# Designing a minibinder against a RelE/ParE family toxin

The target was a bacterial RelE/ParE family toxin from a type II toxin-antitoxin system.

Target sequence: MAAGEVKRHEGRQAATEVTEVIAQTSMTRIVVTRNALADIERLVDFLAPALAVESSRTAGLIANGLEILATHPAVGRPVQKNLRELVISRGATGYVALYRFDANADIAVILALRHQREAGYSPH

Starting binder sequence: MSKVVIVNSLSKELREYLESKGFTLILELDGEEAIRVLGPGPAIAVNAKTLEEYKKKIDEELRR

Predicted complex (target, then binder):
Amino acid sequence: MAAGEVKRHEGRQAATEVTEVIAQTSMTRIVVTRNALADIERLVDFLAPALAVESSRTAGLIANGLEILATHPAVGRPVQKNLRELVISRGATGYVALYRFDANADIAVILALRHQREAGYSPH
Amino acid sequence: MSKVVIVNSLSKELREYLESKGFTLILELDGEEAIRVLGPGPAIAVNAKTLEEYKKKIDEELRR
């Protein structure tokens, strides 16, 4: 019991501790703009009264997708000099986040979001 | 320790004020307003239209 169980917990504990230390010392800040927040609300509300479970999954999908930028801020596809797009997808469901990464400040600024099937970003 | 401030618009006068309050990283969003700032360390976002409004809001944030 003790040796095997302790060894398994030590591995998981150590991985957690390394991840938390890295997150504390090198994470990029994520800024959500008023426009991006309105987009998130619109995308979640599109499903809200009829599909409450899908609305919760949408919010979680977007949140988890944006968290990637805290460790990999340059992962999005460049679309203009300082603008990138991050694809956030699960199966047939996909969203696109338009963001700017300021390397000097180490900040990713979320400017807009849309469903991947929309023609462009909504004005607000 | 770096103090970070995010503003929707930046002027020379505002930059000087922010530097006098100890902010070392100033990010301007070209008119976009930051609503949420997520991540480690102290950071504030201030959105205003005039220098007077900025000074008031910054002073209020620093008192918290």

All structures and outcomes here were computed rather than measured, so real binding may differ.

## The third strand and its approach loop

The first variant was R36Y. In the binder's third strand, R36 hydrogen-bonded backbone to backbone with target V32 and rested against it. Applied to the starting design, which was the reference until something beat it, R36Y strongly disfavored predicted binding. No reliable bound arrangement emerged, perhaps because a rigid ring fitted poorly where a flexible chain had lain.

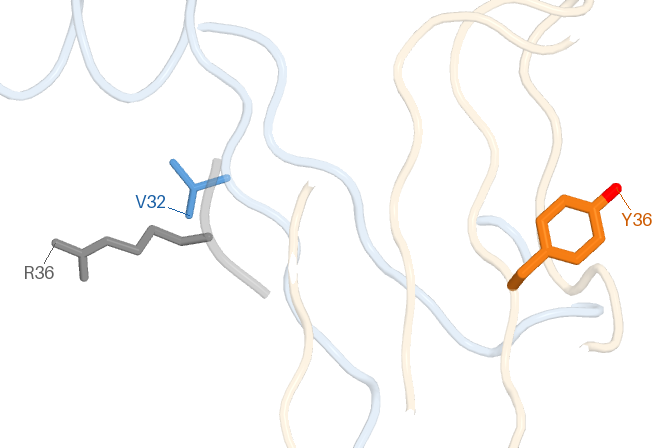
R36Y overlaid on the reference pose near target V32, with the old side chain gray, the new one orange and the target's residues blue. Only one of the repeated predictions is pictured each time, with dashes for its possible hydrogen bonds; the text goes by what most predictions agree on, which may be fewer bonds.

Next door, I35A shortened an isoleucine that paired with the backbone of target V32 and touched target T33 and R34. The variant brought no predicted gain or loss and was not kept. Alanine preserved the backbone bond and met target L37, while binder L38 gained contact with target I30. The larger side chain seemed dispensable.

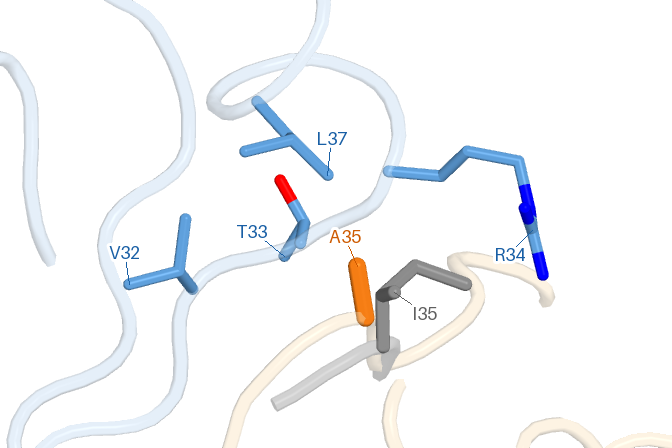
I35A with target V32, T33, R34 and L37.

A34V enlarged a loop alanine that only grazed target V31, V32 and T33. The change badly hurt predicted binding, leaving the binder's placement uncertain. A branched side chain may have crowded the entrance to the strand in this design.

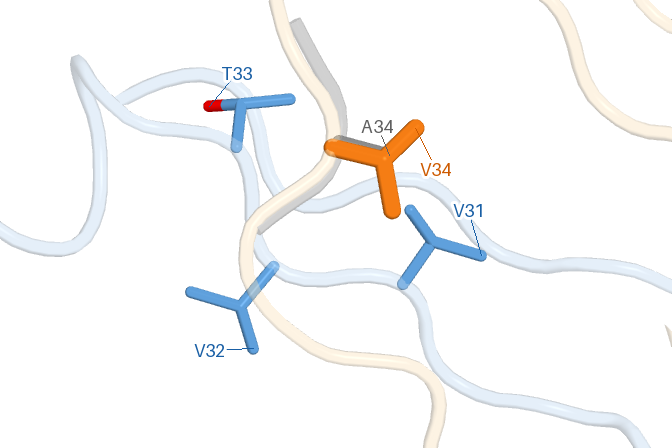
A34V with target V31, V32 and T33.

D30E/I35A combined the shorter strand residue with a longer acid in place of binder D30, which formed a salt bridge with target R100. The short version: likely no change in binding, so the reference stayed. Binder E30 hardly reached target R100, while binder A35 kept its backbone bond and touched target R34 and L37. The salt bridge apparently mattered little.

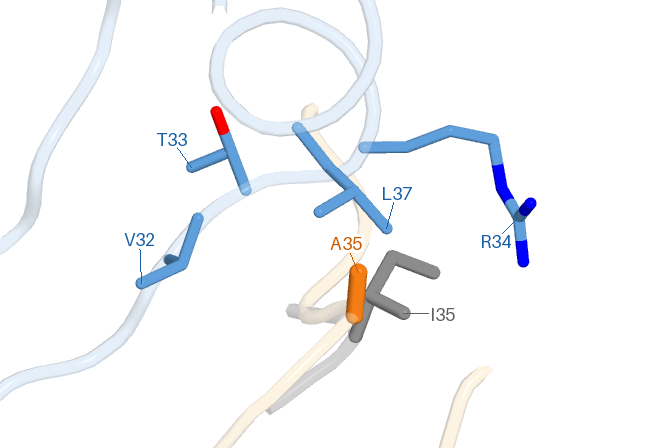
I35A, from D30E/I35A, with target V32, T33, R34 and L37.

E33Q/A43V altered binder E33, which held target R34 through a backbone bond, packing and a salt bridge, and fourth-strand A43, which lay against target R29. With both changes, affinity was expected to fall sharply. The binder found no convincing position. Lost charge or added bulk could have been responsible.

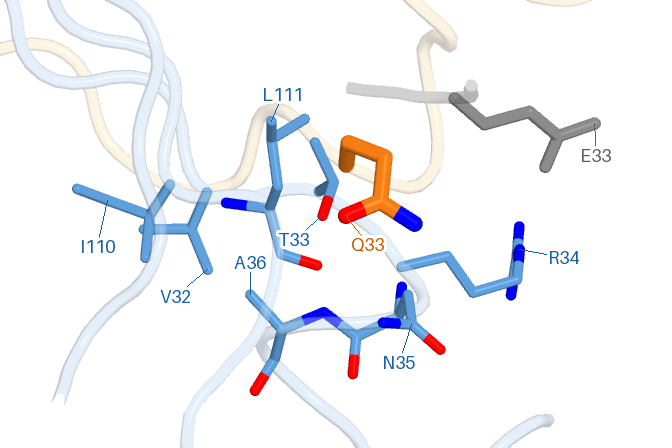
E33Q overlaid on the reference pose, with target V32, T33, R34, N35, A36, I110 and L111.

E33K reversed the charge of that same glutamate facing target R34. Applied to the reference, it heavily disfavored modelled binding and gave no dependable complex. Repulsion between lysine and arginine was a plausible cause.

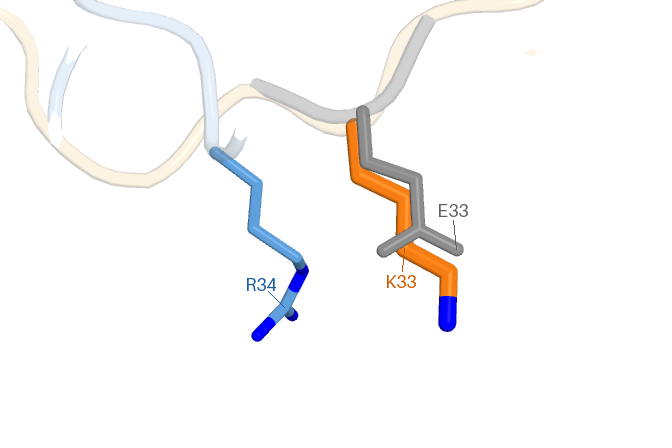
E33K with target R34.

## Packing across the strands

I6H put histidine in the binder's first strand, where isoleucine had leaned on target I107. This variant was one to drop, predicted to bind far worse. Its docking was unresolved, possibly because a polar ring suited neither the greasy contact nor the binder's own fold.

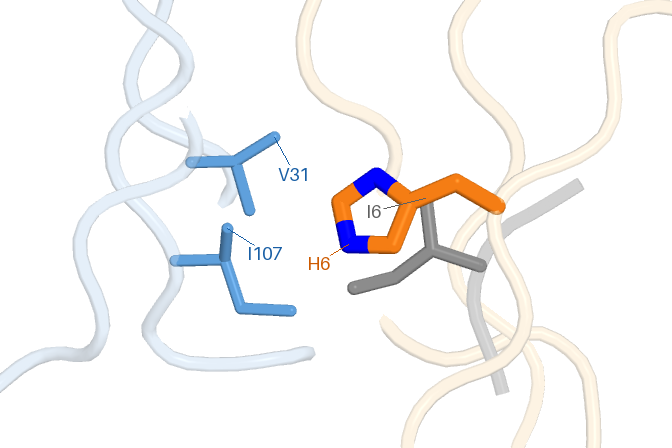
I6H overlaid on the reference pose, with target V31 and I107.

R36W returned to the arginine lying against target V32. The change severely hurt predicted binding, and no trustworthy arrangement appeared. Together with the tyrosine result, this suggested that the position tolerated large aromatic rings poorly.

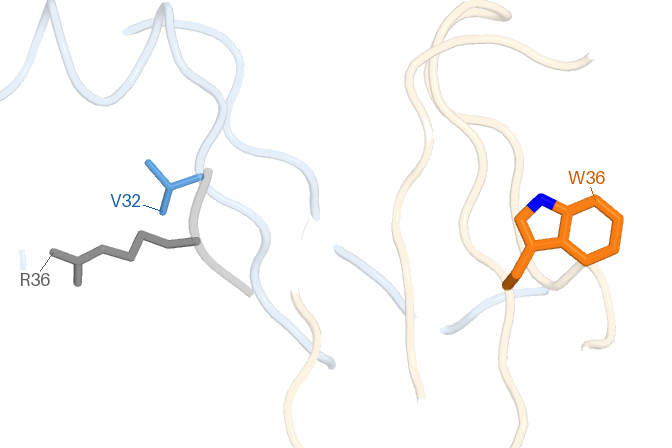
R36W overlaid on the reference pose, with target V32.

L29H/L38Y replaced two binder leucines: second-strand L29 touched target V109, and third-strand L38 paired with the backbone of target I30. In short, much worse binding was predicted. The complex was poorly defined, and either a polar histidine on a hydrophobic patch or an oversized tyrosine might have explained it.

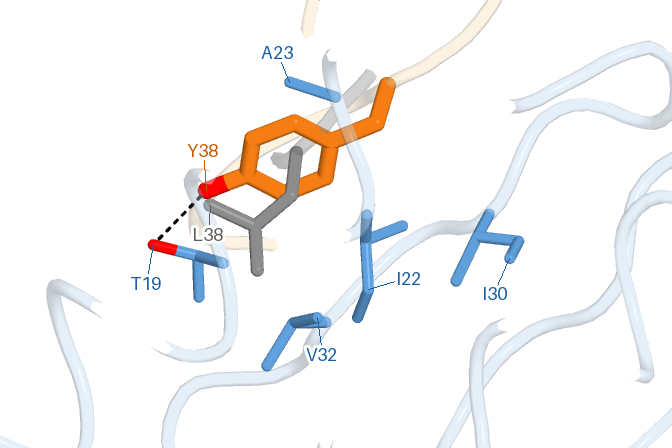
L38Y, from L29H/L38Y, with target T19, I22, A23, I30 and V32.

E33W/I35V changed the glutamate bridging to target R34 and the isoleucine against target T33 and R34. With the binder carrying both, computed affinity dropped steeply, and no clear binding mode remained. Since alanine had been tolerated at binder position 35, tryptophan was the likelier cause, though it was never tried alone.

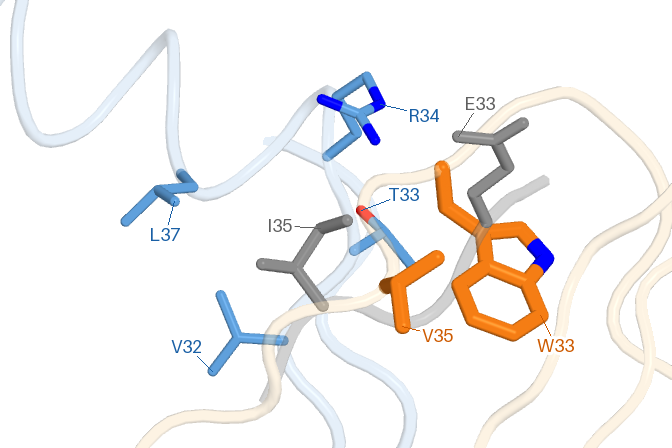
E33W/I35V overlaid on the reference pose, with target V32, T33, R34 and L37.

R36Q swapped the arginine beside target V32 for an uncharged amide. Applied to the reference, it was neutral for predicted binding and was not adopted. Glutamine lost the packing but kept the backbone bond, suggesting that a slim, flexible side chain mattered more than positive charge.

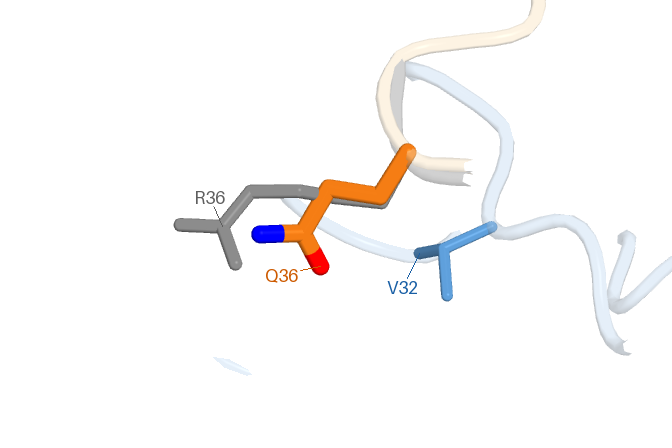
R36Q with target V32.

## The second strand and the loop beyond it

L29M replaced the leucine resting on target V109. The variant was a keeper, predicted to bind better, and became the reference. Methionine still touched target V109. Elsewhere, binder S2 gained hydrogen bonds to target R29, and binder L25 settled against that same arginine. Binder D30 lost its salt bridge, and binder R36 its packing on target V32. The unbranched, still hydrophobic methionine may have let the surfaces fit together more comfortably.

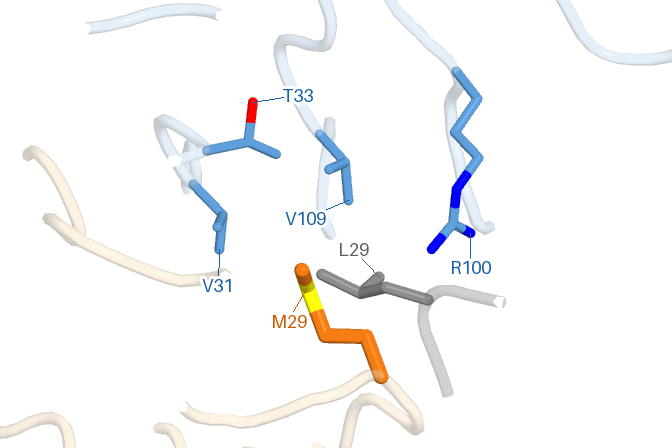
L29M with target V31, T33, R100 and V109.

I26T changed an isoleucine that merely brushed target A105. It hurt modelled binding greatly. The binder shifted, threonine made no lasting target contact, and binder S2 and L25 let go of target R29. The isoleucine may have supported the interface indirectly, through the binder's fold.

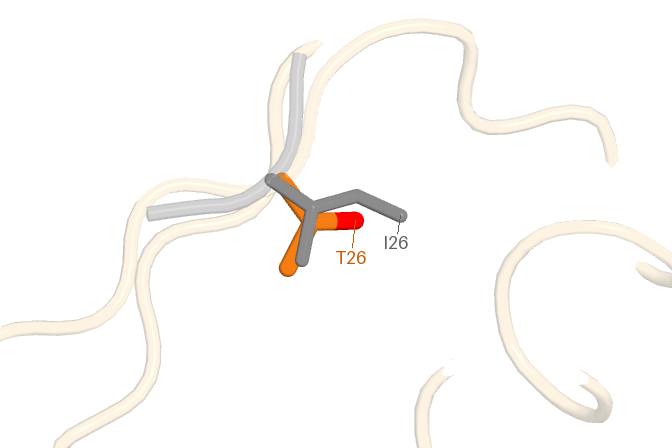
I26T, with the reference binder overlaid on the variant's pose.

D30E, now on its own, lengthened a loop aspartate that no longer had a steady target partner. The short version: likely worse binding in the prediction. The glutamate found no partner either. Binder E32 reached target L111, but binder S2 lost a hydrogen bond to target R29, and binder L25 left target R29 and I107. The effect seemed indirect.

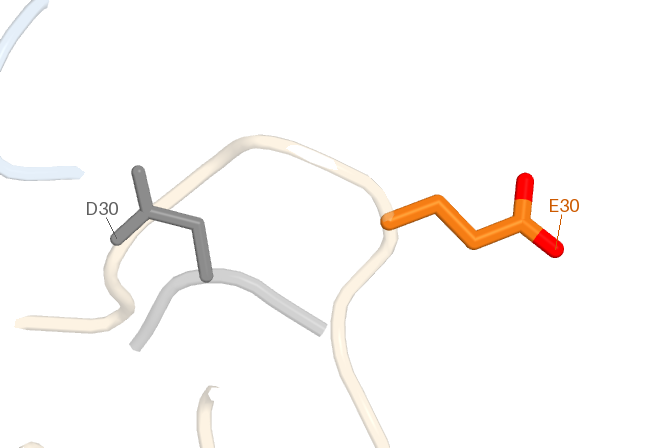
D30E, with the reference binder overlaid on the variant's pose.

L25T put a smaller, more polar residue where leucine had touched target R29 and I107. With this change, predicted affinity rose, and L25T/L29M became the reference. Threonine kept target I107 and traded R29 for target A105. Its compact, branched shape, which favors strands, may have suited that patch.

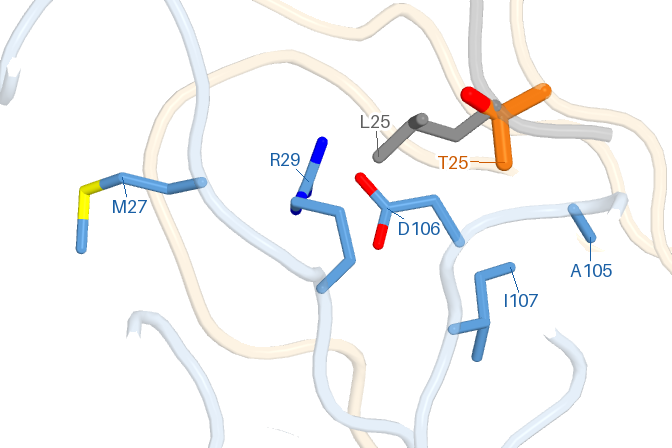
L25T with target M27, R29, A105, D106 and I107.

D30E was then tried in this background, where the aspartate still lacked a stable target contact. Applied to the new reference, it strongly disfavored predicted binding. Glutamate again stayed unengaged. Binder I6 gained target V31, but binder S2 lost a hydrogen bond to target R29, and binder T25 and L27 came away from target I107 and D102, respectively. No direct contact explained this, though aspartate may have helped shape the loop.

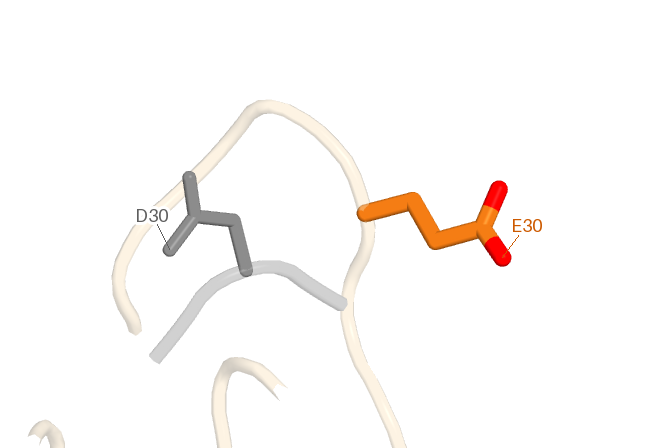
D30E in close-up.

## Along the target strand from R29 to T33

A34V/I35A changed two neighbors: the alanine skimming target V31 and V32, and the isoleucine against target T33 and R34. This variant was one to keep, with better predicted binding, and both changes joined the reference. Binder V34 packed against target V31, while binder A35 kept its backbone bond and touched target R34 and L37. Binder E33 lost its salt bridge to target R34, and binder V37 its contact with target R29.

Earlier, A34V alone had been very damaging and I35A neutral. Shrinking one residue may have made room for its neighbor, but L25T and L29M had also arrived since, so the cause remained open.

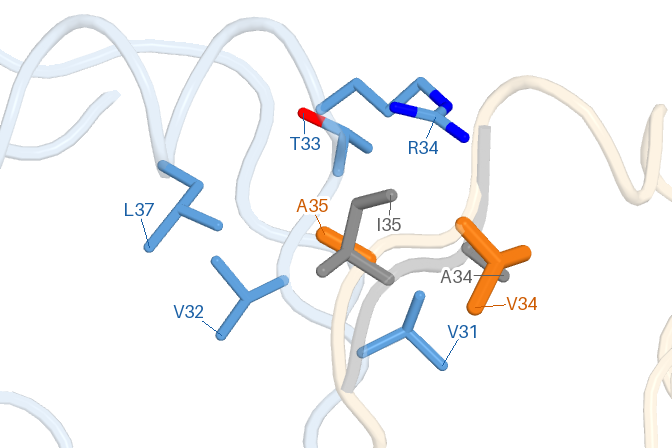
A34V/I35A with target V31, V32, T33, R34 and L37.

P40L replaced a loop proline whose backbone hydrogen-bonded to target R29. The change hurt predicted binding badly, and the binder could not be placed reliably. Proline's rigid ring had probably held the loop in shape for that bond.

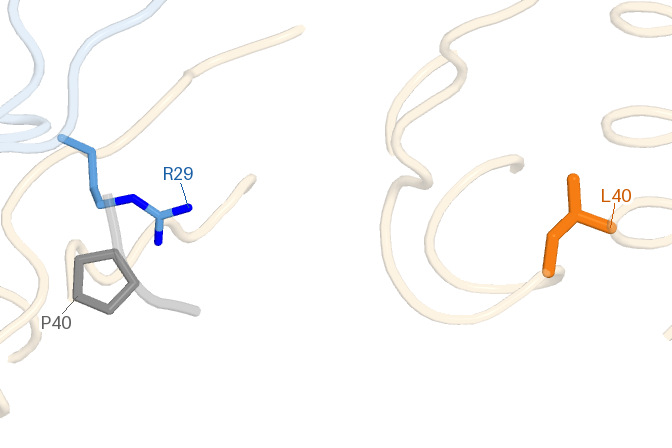
P40L overlaid on the reference pose, with target R29.

V4I added one carbon to a first-strand valine lying against target R29. In brief, binding was expected to be worse. Isoleucine kept that contact and added target I107, but binder L27 lost target A105. The extra bulk may have displaced nearby packing.

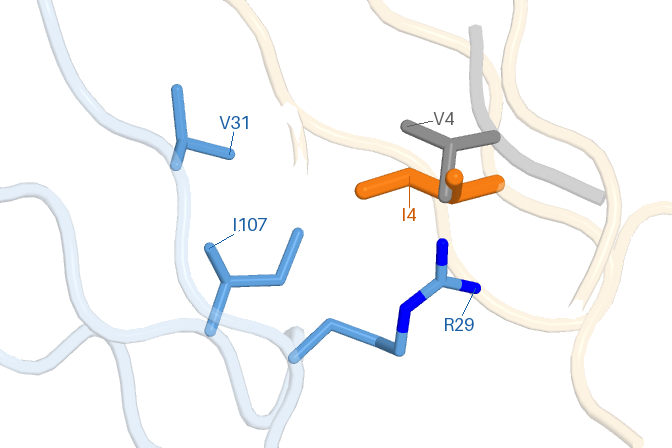
V4I with target R29, V31 and I107.

## The whole interface

The best design carried L25T/L29M/A34V/I35A. It was predicted to bind far better than the start, with a confidently modelled interface.

Final binder sequence: MSKVVIVNSLSKELREYLESKGFTTILEMDGEEVARVLGPGPAIAVNAKTLEEYKKKIDEELRR

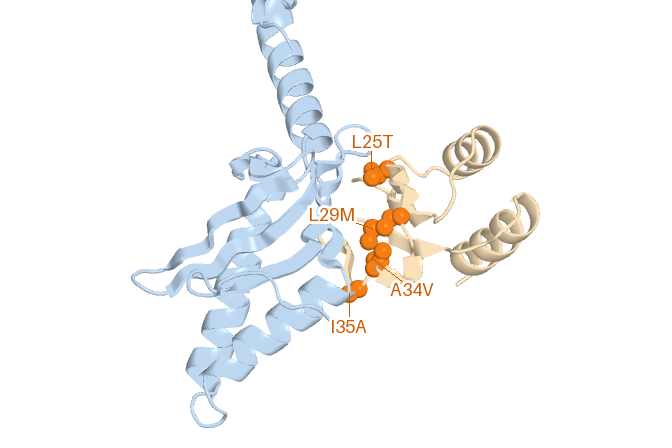
The final complex, with the target pale blue, the binder pale orange and side chains that differ from the start as orange spheres.

The predictions favor a binder that pairs its backbone with the target's: binder E33 with target R34, binder A35 and R36 with target V32, and binder L38 with target I30. Target R29 provides a second anchor, hydrogen-bonded by binder S2 and the backbone of binder L38 through G41, with binder V4 alongside.

Around these anchors, they favor modest, mostly hydrophobic side chains: threonine at binder position 25 and leucine at 27 against target I107, methionine at 29 against target V31 and V109, and valine at 34 together with alanine at 35. Binder position 36 suits a flexible residue such as arginine or glutamine.

They also favor keeping binder V4, I6, I26, D30 and P40, even where direct contact is slight or absent, and E33, although its salt bridge was dispensable. The binder changes to avoid are large aromatics at 36, lysine at 33, polar replacements at 6 or 26, extra bulk at 4, glutamate at 30, leucine at 40, and valine at 34 beside an unshortened I35.